The binder covers a face of a MoaD/ThiS family protein from Nitrospirota, formed mainly by β-strands and the loops beside them. This surface offers a largely nonpolar patch of leucine, valine and threonine, together with a tyrosine, a glutamine and positively charged side chains. The binder, a helical minibinder of 73 residues, meets it with its first two helices and the loop between them.

Target sequence: MITIRVYGQTLLSCVEDPEIQCELDRPVLTVRDLLEAQADRLGSNILEFMRKSELLVTVNQKVSTLETKVKDGDVVKLTHQFHPQHDGALWHNP

Starting binder sequence: SMEEELEEDLRAMMRDGVSPSIVIKLIAGFFGEERARDIRERIRRLEGRLSQRELYREILRLFRQLVRRLRAQ

The two are predicted to dock like this:
């Protein structure tokens, strides 16, 4: 069982349930794989933030990335962060 | 409470050596950018003058102040 939790007003406004418990479908999954597998429960706005690199991810209180592997018992937390570029570059404002 | 959970996450990040700017991003994600702006500006002014450990202490102090102000409303 993996827990996905959503924090902060921006992300909370995008979801029906701020906490989702789910089971591993495969022995090796990344955070990205997990969020894509839960797309119907998380909704399209969360996935859009993921694609825009606007999610700050932690796994078990450790700053992580979308490529961090998850295991049974992990708690994945999502918070919004501003990254204005679509190609995953640095947050900046000229 | 959610604020107590957030403080534990901030401390865990600090134990892991996460940069002060990323720690403040978590605060901003939780409370919104406007409420975190004062913390970000104060820490930015101190970055050249304080060690990272001293910056973490200041971030926690300012975070606790923010929580107290919000609870008093």
């Amino acid at each position: 069982m993996i827990t996905i939790r959503v924090y902060g007003q921006t992300l909370l406004s995008c979801v029906e349930d701020p906490e989702i418990q789910c089971e591993l479908d495969r022995p090796v999954l990344t955070v990205r794989d997990l969020l894509e597998a839960q797309a119907d429960r998380l909704g399209s706005n969360i996935l859009e933030f993921m694609r825009k690199s606007e999610l700050l991810v932690t796994v078990n209180q450790k700053v992580s990335t979308l490529e961090t592997k998850v295991k049974d018992g992990d708690v994945v937390k999502l918070t919004h962060q501003f990254h204005p570029q679509h190609d995953g570059a640095l947050w900046h404002n000229p | 409470s959610m604020e107590e959970e957030l403080e534990e996450d901030l401390r865990a990040m600090m134990r892991d050596g996460v940069s002060p700017s990323i720690v403040i991003k978590l605060i901003a994600g939780f409370f919104g950018e406007e409420r975190a702006r004062d913390i970000r500006e104060r820490i930015r002014r101190l970055e050249g003058r304080l060690s990272q450990r001293e910056l973490y202490r200041e971030i926690l102090r300012l975070f606790r102040q923010l929580v107290r102000r919000l609870r008093a409303q």

All structures and binding effects described here are computed predictions, not measurements. Each step modifies the running best, and its replacements are carried forward only where stated.

## Step 1: E5I

E5I is predicted to be deleterious. In the starting design, Glu5 on binder helix 1 forms a salt bridge with target Arg5 and a hydrogen bond with target Tyr7. Isoleucine can make neither, which may be why the variant cannot be placed reliably on the target.

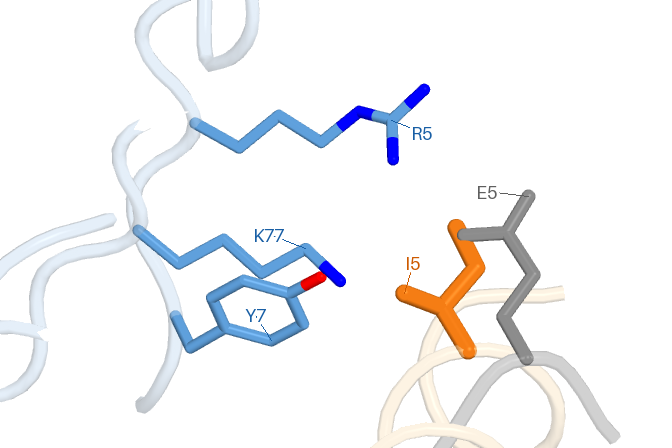
E5I is shown near target Arg5, Tyr7 and Lys77, with the old side chain in gray, the new one in orange and target residues in blue. Dashes in these pictures mark polar contacts in a single prediction; some don't hold up in repeat predictions, and the text doesn't count them.

## Step 2: L26F

With L26F, computed binding goes up sharply. Leu26, on binder helix 2, rests against target Leu56 and Thr79. Phenylalanine keeps the Leu56 contact and exchanges Thr79 for target Val57, Thr58 and Val63. The broad aromatic ring probably covers this nonpolar patch more fully than leucine, shielding more of it from water. This variant becomes the running best.

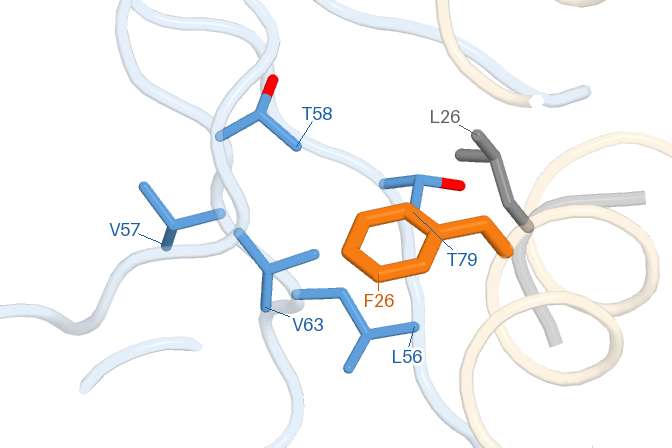
L26F is shown with target Leu56, Val57, Thr58, Val63 and Thr79.

## Step 3: E3V+S21A+E33I

E3V+S21A+E33I is predicted to be neutral. Binder position 3 has no lasting contact in either form, and Ala21 only grazes target Trp91. On binder helix 3, Ile33 keeps the Trp91 contact of Glu33 and adds target Phe82 and Asp87, while binder Ala28 also reaches Trp91. These extra contacts near the end of the target chain bring no evident benefit.

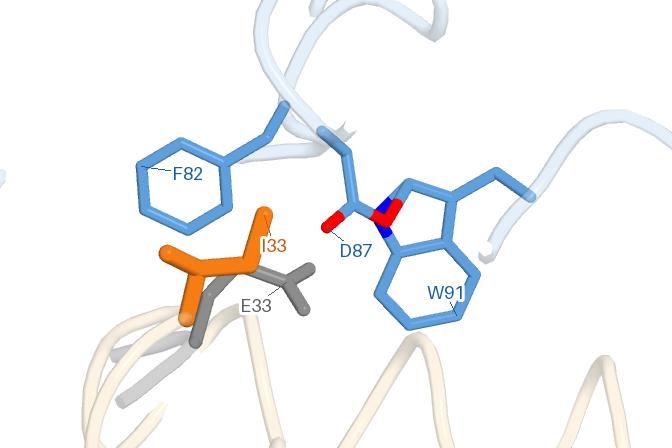
E33I is shown beside target Phe82, Asp87 and Trp91.

## Step 4: E8Q+M13F+G29R

Computed binding goes down steeply with E8Q+M13F+G29R. In the running best, binder Glu8 brushes target Gln61, binder Met13 lies against target Val63, and binder Gly29 sits just within reach of target Tyr7, Gly8, Thr79 and His80. The variant has no dependable binding position. A long arginine may not fit where glycine approaches the target so closely, but none of the three replacements is tested alone.

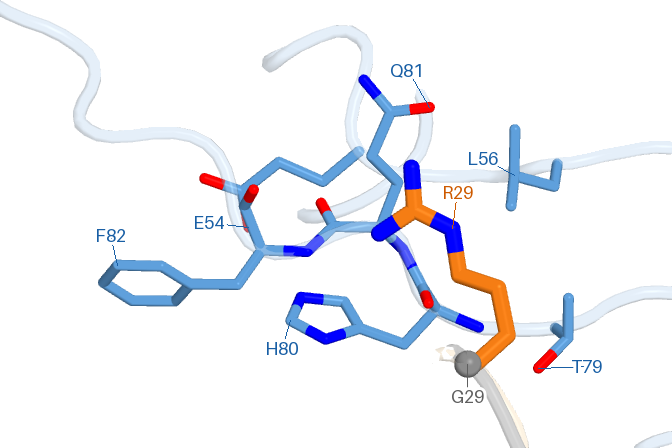
G29R is shown with the variant laid onto the earlier design's pose, near target Leu56, Thr79, His80, Gln81 and Phe82.

## Step 5: E5I

E5I, now made alongside Phe26, is computed to be strongly unfavorable. In the running best, binder Glu5 forms salt bridges with both Arg5 and Lys77 of the target and hydrogen-bonds to its Tyr7. With isoleucine, the placement of the binder is again uncertain. Better nonpolar packing on helix 2 apparently cannot make up for losing this polar network.

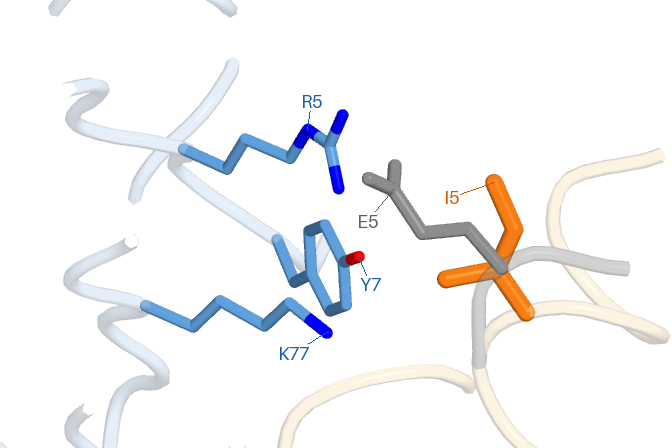
E5I is shown with target Arg5, Tyr7 and Lys77.

## Step 6: E33I

On its own, E33I leaves computed binding essentially unchanged. Binder Glu33 contacts target Trp91, whereas isoleucine meets Phe82, Leu90 and Trp91, and binder Ile24 and Ala28 also come against Trp91. As in step 3, more nonpolar contact here does not help, perhaps because the target's tail is too mobile to give firm support.

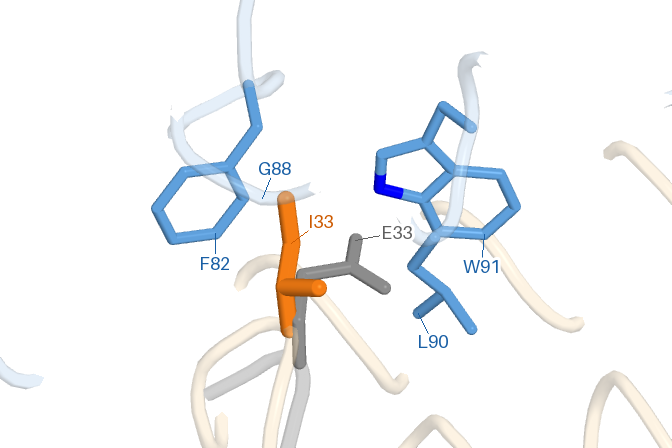
E33I is shown among target Phe82, Gly88, Leu90 and Trp91.

## Step 7: D9S

D9S is predicted to be highly deleterious. Binder Asp9, one helical turn from Glu5, hydrogen-bonds to target Gln61 and lies against target Lys77 in a salt bridge. Serine is shorter and uncharged, and the variant yields no trustworthy model of the complex. This suggests that Asp9 works with Glu5 to hold helix 1 against the target's positive charges.

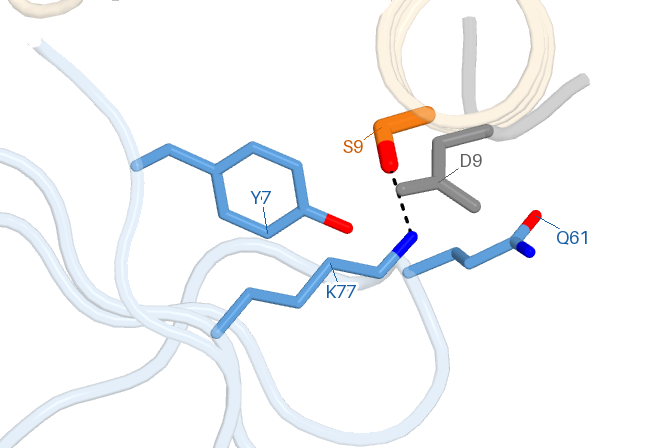
D9S is shown near target Tyr7, Gln61 and Lys77.

## Step 8: K25S

The predicted effect of K25S is neutral. Lys25, on binder helix 2, makes only glancing contact with target Leu56 and Gln81, and serine touches Leu56 and His80 just as lightly. Binder Glu33 also gains a contact with target Phe82. Neither the length nor the charge of the lysine seems to matter much here.

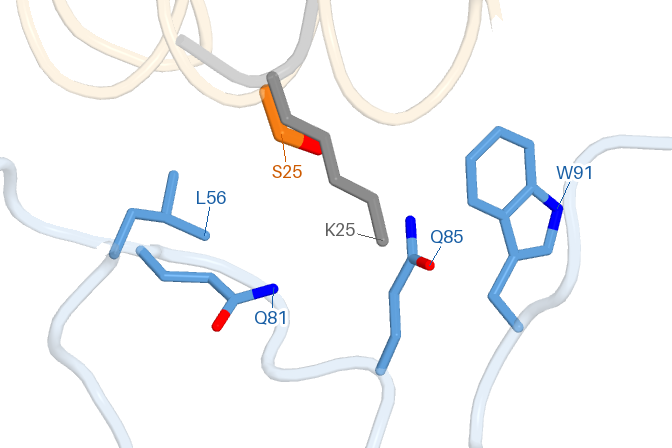
K25S is shown with target Leu56, Gln81, Gln85 and Trp91.

## Step 9: F30N

Computed binding goes down with F30N. Phe30, on binder helix 2, sits against the ring of target Tyr7, while the smaller, polar asparagine only skims target Tyr7, Gly8, Gln9 and Thr79. Scattered light touches appear to be a poor substitute for close packing between aromatic side chains.

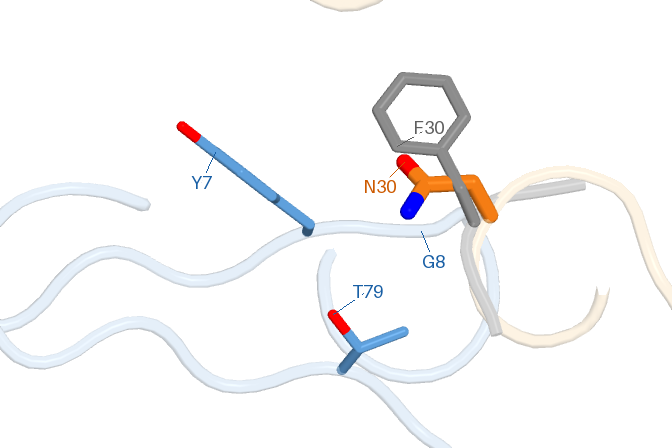
F30N is shown beside target Tyr7, Gly8 and Thr79.

## Step 10: R11K+K25N+F26L

R11K+K25N+F26L is computed to be very unfavorable. Binder position 11 has no persistent contact before or after, and Asn25 grazes target Leu56 and Gln81 as lysine does. Binder Leu26 returns to target Leu56 and Thr79, giving up Val57, Thr58 and Val63, and binder Asp9 loses its packing against target Lys77. Given step 2, removal of the phenylalanine is the likeliest cause, though the other replacements may contribute.

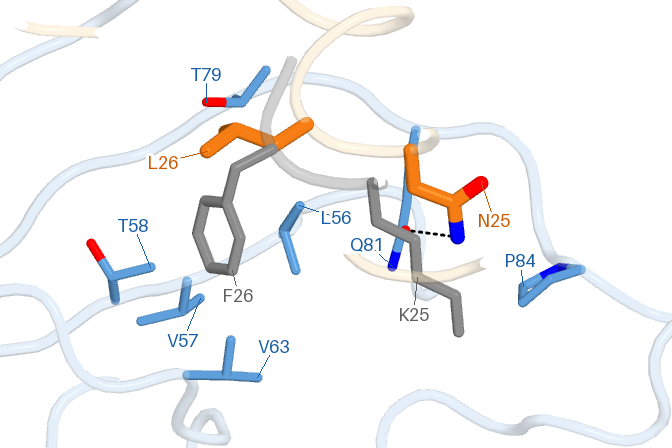
F26L and K25N are shown with target Leu56, Val57, Thr58, Val63, Thr79 and Gln81.

## Step 11: E5R

E5R sends computed binding down by a wide margin. The replacement removes the carboxylate that engages target Arg5, Lys77 and Tyr7, and puts a positive charge beside the two basic residues. Lost salt bridges, possibly compounded by repulsion, would explain why no convincing bound arrangement emerges.

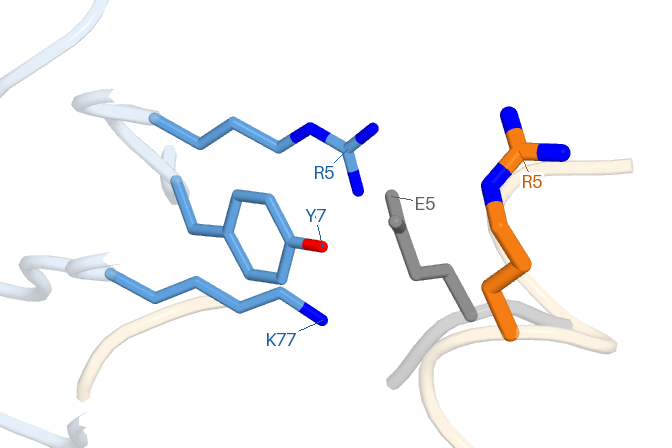
E5R is shown with the variant superimposed on the earlier design's pose, near target Arg5, Tyr7 and Lys77.

## Step 12: E5F

E5F is predicted to be strongly deleterious. Binder Phe5 merely brushes target Tyr7, without the glutamate's hydrogen bond or its salt bridges to target Arg5 and Lys77. A new contact between binder Glu33 and target Phe82 does not compensate. Aliphatic, basic and aromatic side chains all fare worse at position 5, which points to a need for the negative charge.

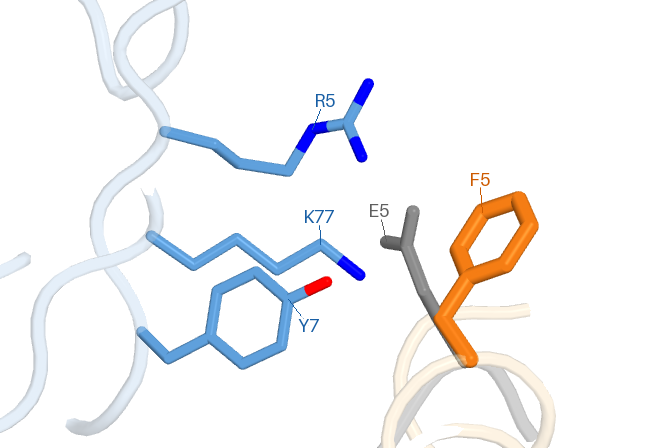
E5F is shown next to target Arg5, Tyr7 and Lys77.

## Step 13: V18N+K25E+F26L

The combination V18N+K25E+F26L is computed to be unfavorable. In the binder loop, Asn18 retains the valine's contact with target Val63. Binder Glu25, unlike the loosely engaged lysine, hydrogen-bonds to the backbone of target Phe82 and His83 and leans on His83. Binder Glu33 also contacts both residues, with a hydrogen bond to His83. Binder Leu26, however, again reaches only target Leu56 and Thr79. The loss is smaller than in step 10, so the other replacements may partly offset the missing ring.

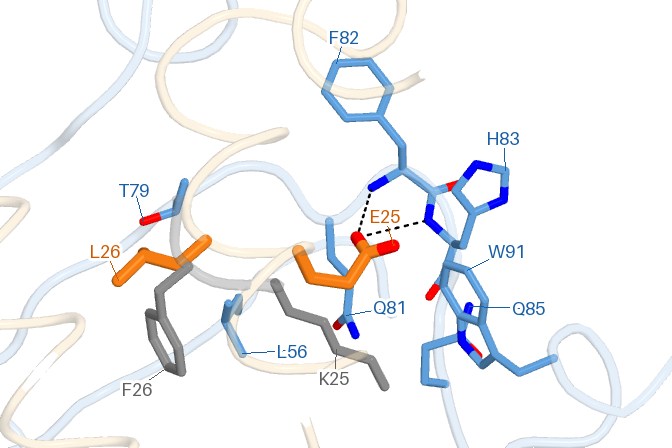
F26L and K25E are shown with target Leu56, Thr79, Gln81, Phe82 and His83.

## Step 14: A12H+K25D+F26Y

With A12H+K25D+F26Y, computed binding goes down. Binder His12 adds a hydrogen bond to the contact alanine makes with target Gln61, and binder Asp25 packs against and hydrogen-bonds to target Gln81. Binder Tyr26 keeps target Leu56 and Thr58 but trades Val57 and Val63 for Thr79. The binder shifts, so that its Phe30 meets target Thr79, its Glu33 meets target Phe82, and its Asp9 stops packing against target Lys77. The tyrosine hydroxyl may suit the nonpolar patch poorly, although its effect cannot be separated from those of the other replacements.

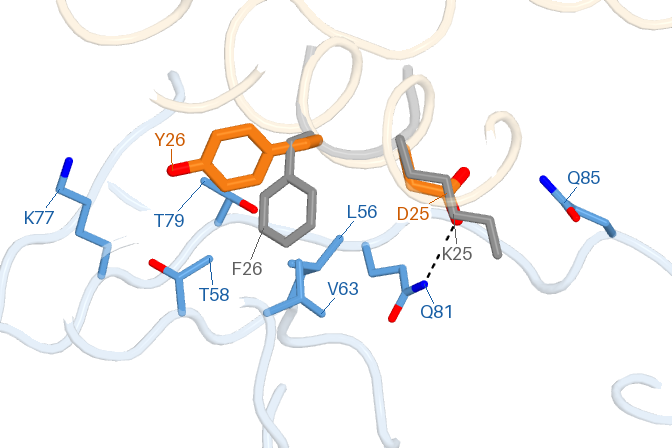
F26Y and K25D are shown with target Leu56, Thr58, Val63, Lys77, Thr79 and Gln81.

## Step 15: S21T

S21T makes no appreciable difference to computed binding. Neither serine nor threonine at this position on binder helix 2 stays in contact with the target, which probably explains the tolerance. Elsewhere, binder Met2 gains a contact with target Leu12, to no clear effect.

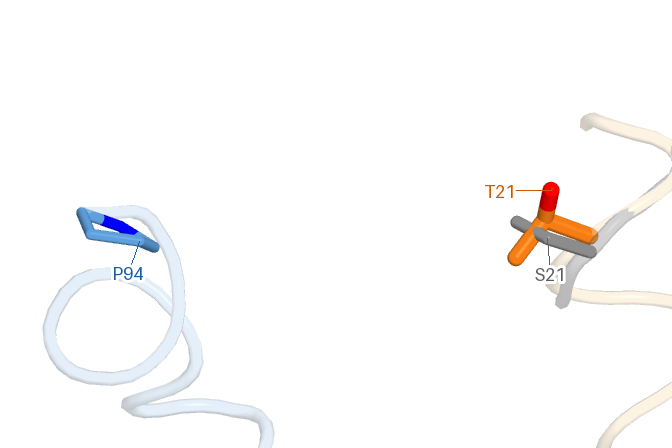
S21T is shown with target Pro94.

## Step 16: E33K

The charge reversal E33K is predicted to be neutral. Binder Lys33 leaves target Trp91, settles against Phe82 and hydrogen-bonds to His86. Acidic, nonpolar and basic side chains thus perform alike at position 33, suggesting that its changing contacts with the target's tail contribute little.

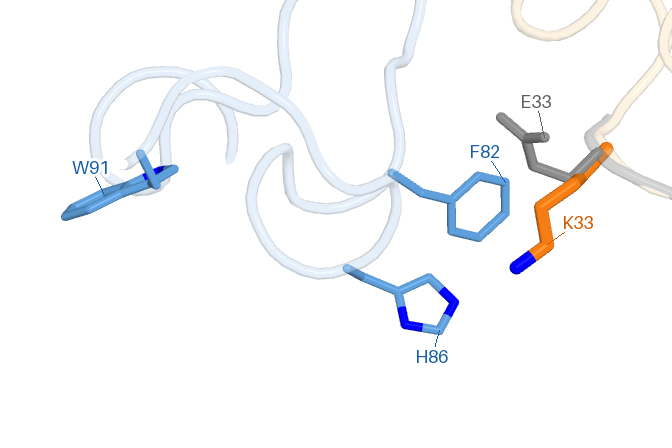
E33K is shown near target Phe82, His86 and Trp91.

## Step 17: E5Q+F30D+E33F

Computed binding goes far down with E5Q+F30D+E33F. The variant cannot be positioned with confidence, so only the old contacts offer clues. Binder Gln5 lacks the charge that pairs with target Arg5 and Lys77, and binder Asp30 lacks the ring that meets target Tyr7. Binder Phe33 replaces a glutamate that touches target Trp91. Earlier single replacements make positions 5 and 30 the more probable sources of the loss.

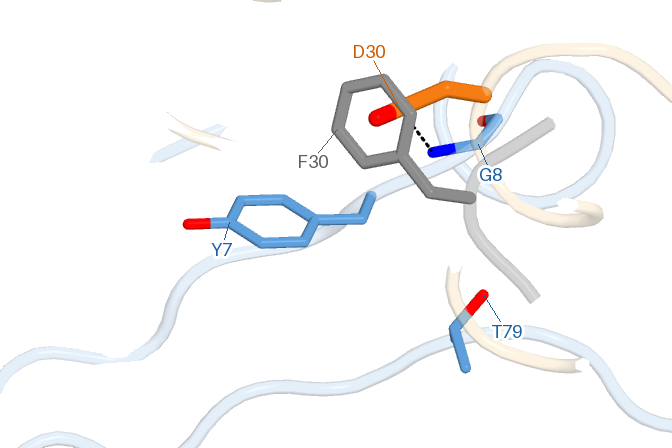
F30D is shown with target Tyr7, Gly8 and Thr79.

## Step 18: F30Q+R40K+R44Q

F30Q+R40K+R44Q is computed to be highly unfavorable. Binder Gln30 still contacts target Tyr7 and adds a hydrogen bond to Thr79. On binder helix 3, Lys40 and Gln44 both reach target Trp91, whereas Arg40 has no stable partner and Arg44 only grazes target Asn93. Binder Glu33 gains target Phe82, and binder Phe26 loses target Val57. These contacts do not readily explain so large a drop, though a cost for removing the aromatic ring at position 30 would agree with step 9.

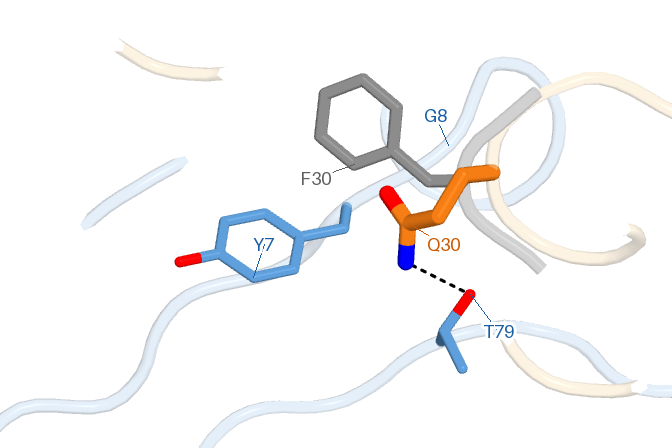
F30Q is shown beside target Tyr7, Gly8 and Thr79.

## Step 19: M13I+V18N+A28H

M13I+V18N+A28H is predicted to be beneficial. Binder Ile13 and Asn18 both lie against target Val63, as their predecessors do. On binder helix 2, His28 reaches target Phe82, where Ala28 has no consistent contact. Binder Met2 and Leu6 gain contacts with target Leu12 and Tyr7, respectively, while binder Phe26 loses target Val57. The gain could come from the histidine ring meeting the phenylalanine or from a closer fit of helix 1, but no replacement can be credited alone. All three are carried forward.

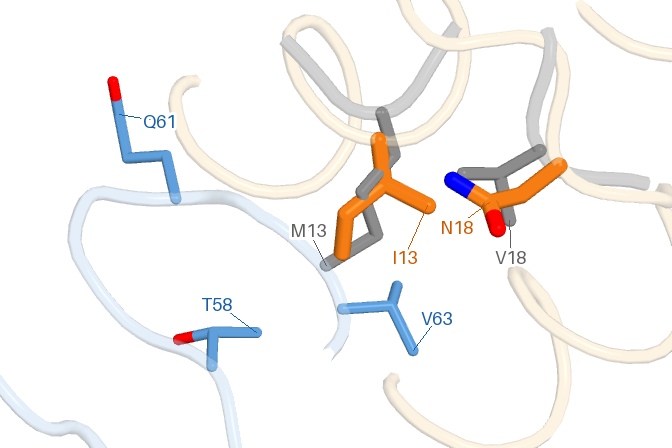
M13I and V18N are shown with target Thr58, Gln61 and Val63.

## The final design and what the target favors

The best design overall is M13I+V18N+L26F+A28H, whose computed binding is far above that of the starting design.

Final binder sequence: SMEEELEEDLRAIMRDGNSPSIVIKFIHGFFGEERARDIRERIRRLEGRLSQRELYREILRLFRQLVRRLRAQ

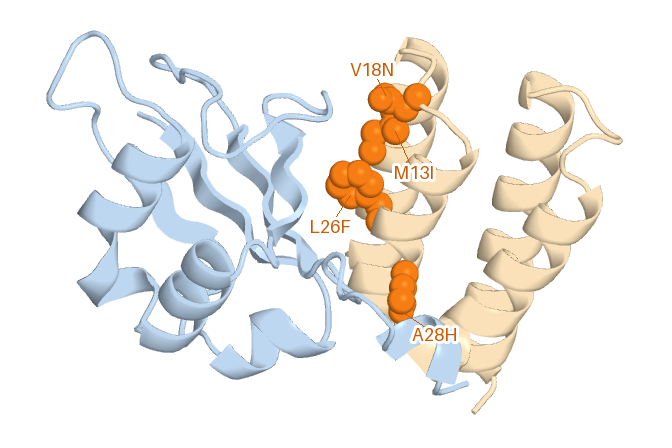
The whole final complex is shown with the target in pale blue, the binder in pale orange and the side chains that differ from the start as orange spheres.

The predictions favor a binder that combines acidic side chains on helix 1 with aromatic ones on helix 2. Binder Glu5 pairs with target Arg5 and Lys77 and hydrogen-bonds to Tyr7, while binder Asp9 engages target Lys77 and Gln61. Binder Phe26 covers target Leu56, Thr58 and Val63, and binder Phe30 rests against target Tyr7. Single replacements support each of these four positions. Around them, binder Ile13 and Asn18 at target Val63 and binder His28 at target Phe82 are favored as a set. The final model also has a salt bridge from binder Asp16 to target Lys62, whose contribution is untested.

The predictions argue against removing the negative charge at binder position 5 or 9, returning to leucine at 26, or putting a polar side chain at 30. Tyrosine at 26 and a bulky residue at 29 are suspect, but appear only alongside other replacements. Positions 21, 25 and 33 tolerate the single replacements tried, and added contacts with the target's tail around Trp91 bring no predicted gain by themselves. The two carboxylates and the two phenylalanines take priority.